# Fitting a nanobody to dihydromonapterin reductase

The site on Pseudomonas dihydromonapterin reductase posed a mixed chemical problem. Oily side chains lay beside charged arginines and strand backbone, and a binder that covers polar groups must make up for the water it displaces.

The target sequence: MALYGDFSCETGIMAFIDLLKTQTSSLRAVVHNASEWLAETPGEEADNFTRMFSVHMLAPYLINLHCEQLLTASEVADIVHISDDVTRKGSSKHIAYCATKAGLESLTLSFAARFAPLVKVNGIAPALLMFQPKDDAAYRANALAKSALGIEPGAEVIYQSLRYLLDSTYVTGTTLTVNGGRHVK

The starting nanobody: QVQLQESGGGLVQAGGSLRLSCAASGGTSSINQMAWFRQAPGKAREFAAGIIISIGFTDYEDSVKGRFTISRDNAKNTMYLQMNSLKPEDTAVYYCAATEIPSIFDFGNGGLFNYWGKGTQVTVSS

All structures and binding effects here were computed, not measured. A script chose substitutions in the binder's CDR2 and CDR3 loops, and each design was built on and compared with the running best. Numbering is sequential along each chain, not by antibody convention.

## I101F

Binder I101, in CDR3, rested against target L3 and F16. Phenylalanine was predicted to leave binding about the same and was not kept. The ring retained F16 and traded L3 for target Q23, apparently an even exchange.

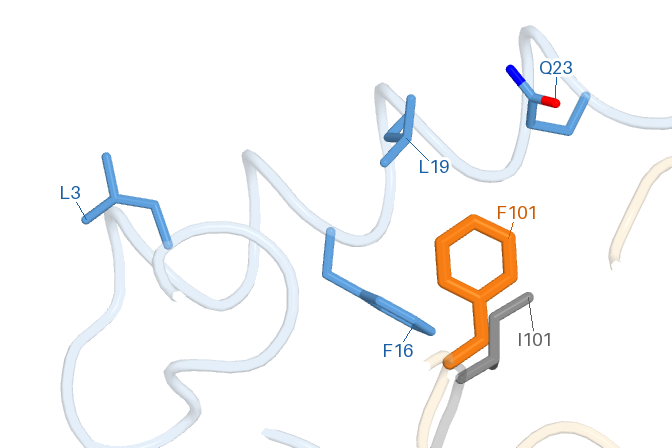
I101F near target L3, F16 and Q23, with the old side chain gray, the new one orange and the target blue. Here and below, any dashes link polar atoms that lie close in one sampled model; the discussion ignores those that don't recur across predictions.

## S103L

In CDR3, S103 shared a backbone hydrogen bond with target V31. Leucine was expected to help binding, and this design became the running best. L103 reached target F16, V30 and H32, while binder I104 took over the V31 bond. The gain probably came from burying more nonpolar surface while preserving backbone pairing.

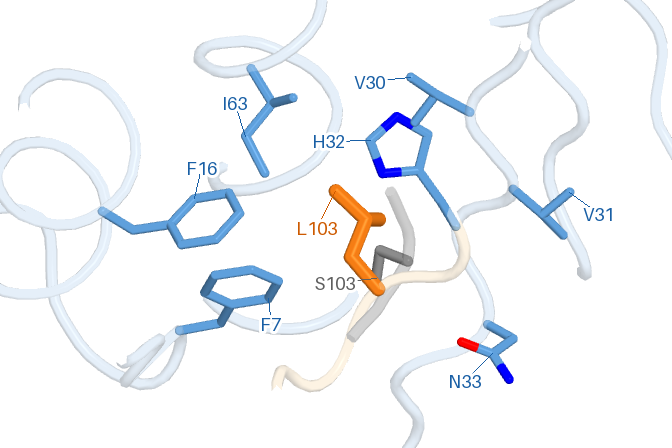
S103L among target F16, V30, V31 and H32.

## N109D

CDR3's N109 hydrogen-bonded to target T24 and the S26 backbone. Aspartate was predicted to impair binding severely. D109 held no lasting contact, plausibly because a carboxylate cannot donate hydrogen bonds as an amide does.

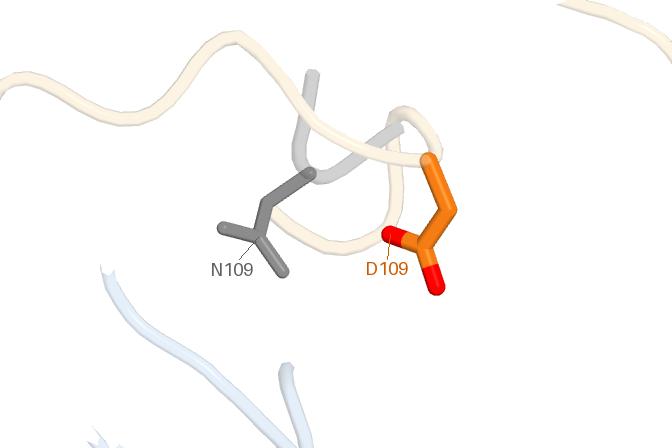
N109D, with the old binder overlaid on the new pose.

## I104W/N114R

Within CDR3, I104 touched target V31 and N33, and N114 hydrogen-bonded to the target's L3 backbone. The pair was expected to hurt binding greatly. W104 kept the V31 backbone bond but lost N33, while R114 lay against target Y4 without the L3 bond. Either added bulk or the missing bond could have been responsible.

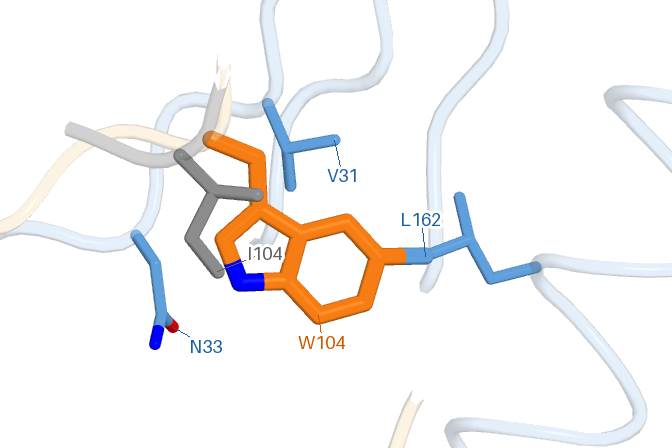
I104W beside target V31, N33 and L162.

## G56Q/D106N

G56 in CDR2 had no consistent partner, whereas D106 in CDR3 hydrogen-bonded to the backbone of target R28 and A29. Together, the substitutions were predicted to impair binding sharply. The binder could not be placed reliably, leaving no contacts to explain the loss.

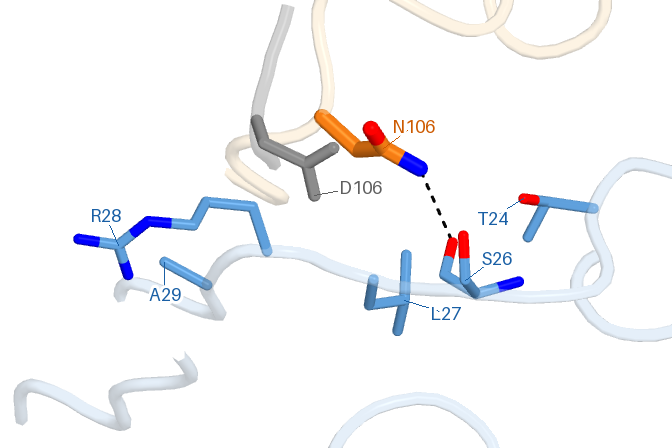
D106N near target L27, R28 and A29.

## L112F

CDR3's L112 nestled against target L3 and L20. Phenylalanine here was expected to hurt binding badly. The resulting pose was uncertain, so a poor fit for the rigid ring remained only a guess.

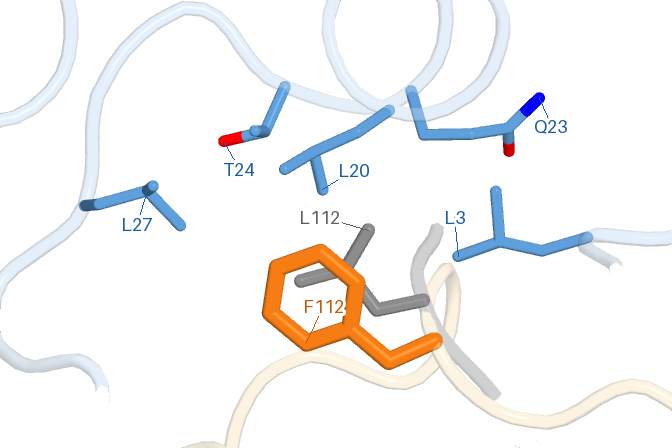
L112F among target L3, L20 and T24.

## I55F/D106N

I55 in CDR2 touched target I158, and binder D106 held the target's R28 and A29 backbone. This combination was predicted to impair binding. F55 added target N33, but N106 only leaned on R28. Losing those hydrogen bonds with little in return may have outweighed the ring's extra contact.

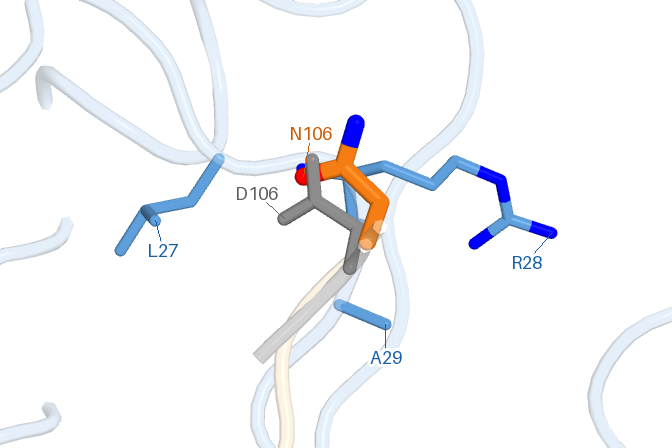
D106N alongside target L27, R28 and A29.

## F57L/F105A

CDR2's F57 covered Y159, L162 and R163 on a target helix, while CDR3's F105 grazed target A29. Shrinking both was expected to hurt binding. L57 retained only Y159, although A105 gained a backbone bond with A29. Reduced helix coverage was a plausible cause, but neither substitution was tried alone.

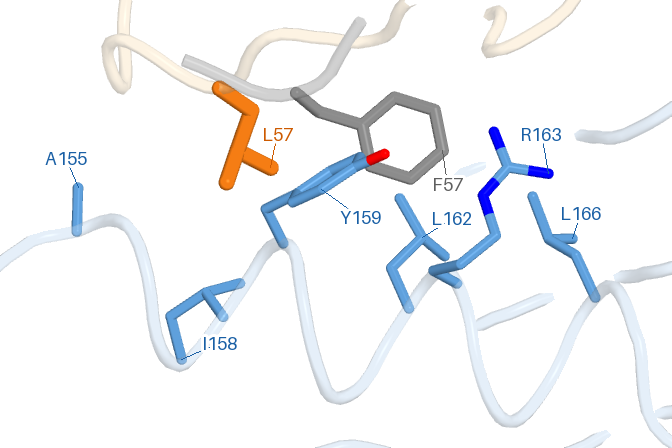
F57L facing target Y159, L162 and R163.

## I101L/L112P

Both CDR3 residues touched target L3, with I101 also meeting target F16 and L112 meeting target L20. The design was predicted to impair binding heavily. No dependable pose emerged. Proline may have distorted the loop, though its effect could not be separated from that of I101L.

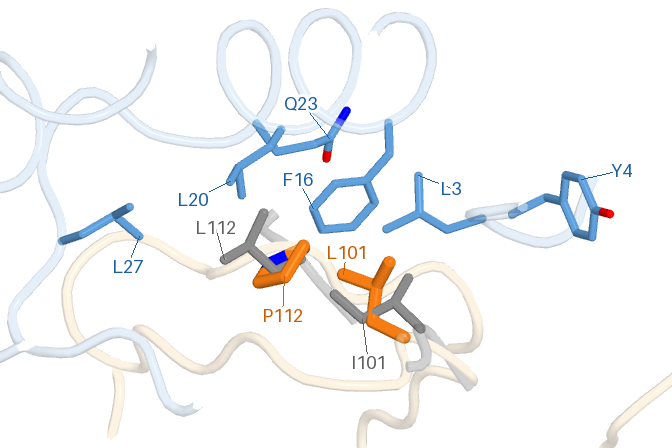
I101L/L112P near target L3, F16 and L20.

## F57Y

This substitution added a hydroxyl to the binder ring lying on target Y159, L162 and R163. It was expected to hurt binding greatly. Y57 kept all three partners, so its contacts did not explain the drop. Burying an unpaired hydroxyl may have been costly, and binder D106 also lost a backbone bond with target A29.

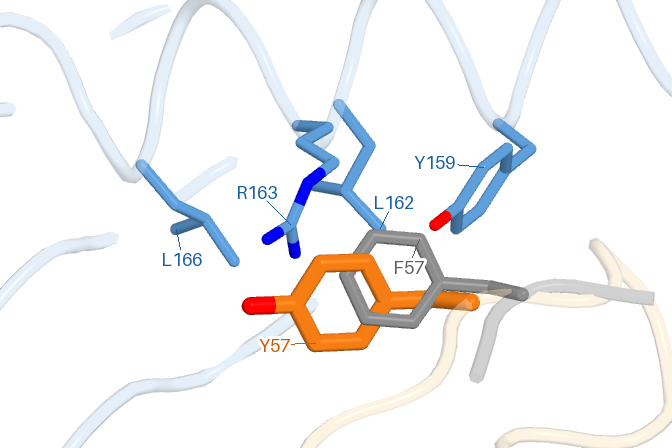
F57Y against target Y159, L162, R163 and L166.

## I55F/D106L

In the running best, I55 still touched target I158, and D106 still bonded to target R28 and A29. Replacing both was predicted to improve binding, and the pair was carried forward. F55 again added target N33, while L106 settled against R28, A29 and target L166. This design differed from I55F/D106N only at 106, suggesting that leucine's packing repaid the lost hydrogen bonds where asparagine could not.

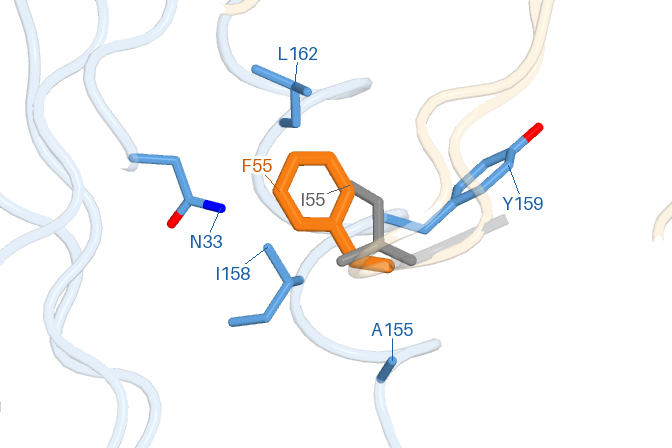
I55F beside target N33 and I158.

## S54A/T58D

In CDR2, S54 brushed target N33 and A155, while T58 hydrogen-bonded to target Y159 and, through its backbone, R163. These substitutions were expected to help binding and joined the running best. The contacts were unchanged and offered no explanation. Aspartate's charge may have suited nearby R163, but alanine could also have contributed.

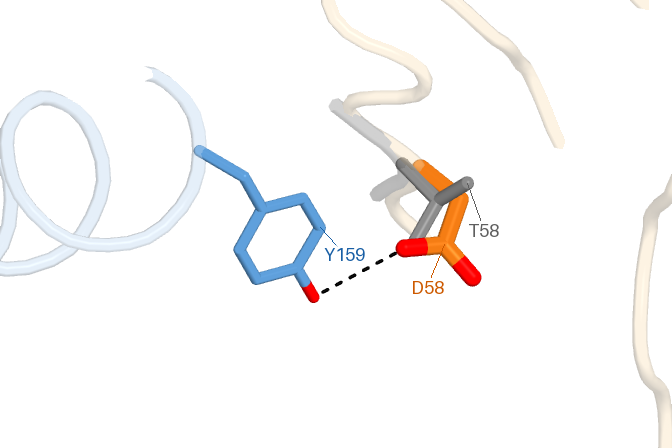
T58D next to target Y159.

## I101W/F105N

Binder I101 sat against target L3 and F16, and F105 skimmed target L27 and A29. Changing the two was predicted to impair binding strongly. W101 kept F16 but exchanged L3 for target Y4 and L19, while N105 made only glancing contact. Binder P102 and L106 each lost a partner, hinting at a disturbed loop.

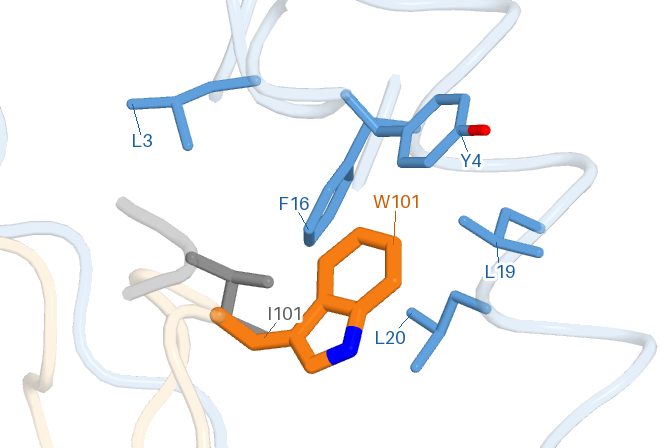
I101W among target L3, Y4, F16 and L19.

## A54N/L103Y

Binder A54 lightly touched target N33 and A155, while L103 was tucked among target F16, V30, H32 and I63. The substitutions were expected to hurt binding severely. Y103 gained target F7 and a hydrogen bond to H32 but left F16 and V30. That nonpolar packing may have mattered more, although A54N could have shared the blame.

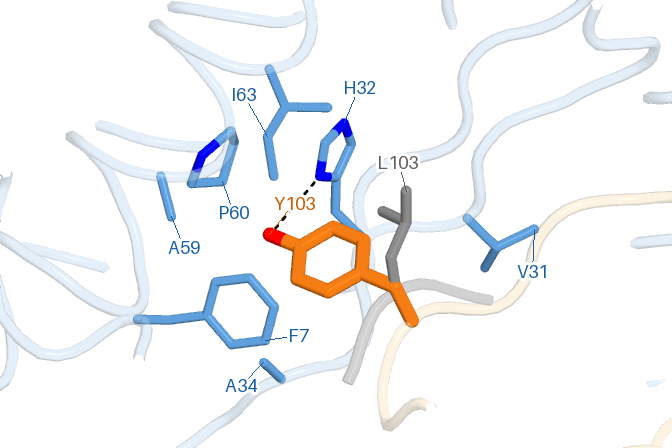
L103Y near target F7, H32 and I63.

## I101D/L106I

In CDR3, I101 contacted target L3 and F16, and L106 met target R28, A29 and L166. This pair was predicted to impair binding by a wide margin. The pose shifted, putting D101 against target Y4, I106 against target L20 and V30, and binder D62 near the like-charged target E75. A charge facing an oily patch, or altered branching at 106, could have driven the move.

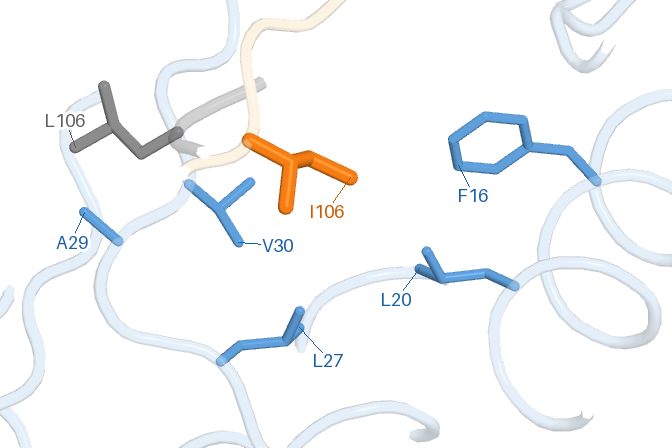
L106I near target L20 and V30, with the old binder overlaid on the new pose.

## The overall best: S54A/I55F/T58D/S103L/D106L

These accumulated substitutions were predicted to improve binding greatly over the start, with a confidently modelled interface.

The final sequence: QVQLQESGGGLVQAGGSLRLSCAASGGTSSINQMAWFRQAPGKAREFAAGIIIAFGFDDYEDSVKGRFTISRDNAKNTMYLQMNSLKPEDTAVYYCAATEIPLIFLFGNGGLFNYWGKGTQVTVSS

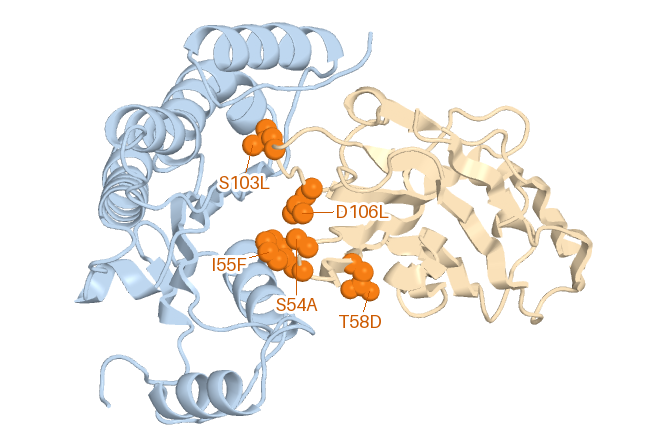
The final complex, with the target pale blue, the binder pale orange and the substituted side chains as orange spheres.

## What this target wants

The predictions favored a largely aliphatic CDR3: leucine at 103 against target F16, V30 and I63, leucine at 106 reaching target L166, and I101 and L112 around target L3. Phenylalanine was tolerated at 101. Hydrogen bonds framed this core, running from binder I104, N109 and N114 to target V31, T24 and L3, respectively.

In CDR2, they favored phenylalanine at 57 on the target helix, with D58 bonding to target Y159 and the unchanged D59 forming a salt bridge with target R163. Binder A54, F55 and D58 were supported only as members of pairs.

The clearest things to avoid were aspartate at 109, tyrosine at 57 and phenylalanine at 112, each predicted to impair binding sharply on its own. Tryptophan at 101 or 104, aspartate at 101, tyrosine at 103 and proline at 112 were also disfavored, though only in combination with other substitutions.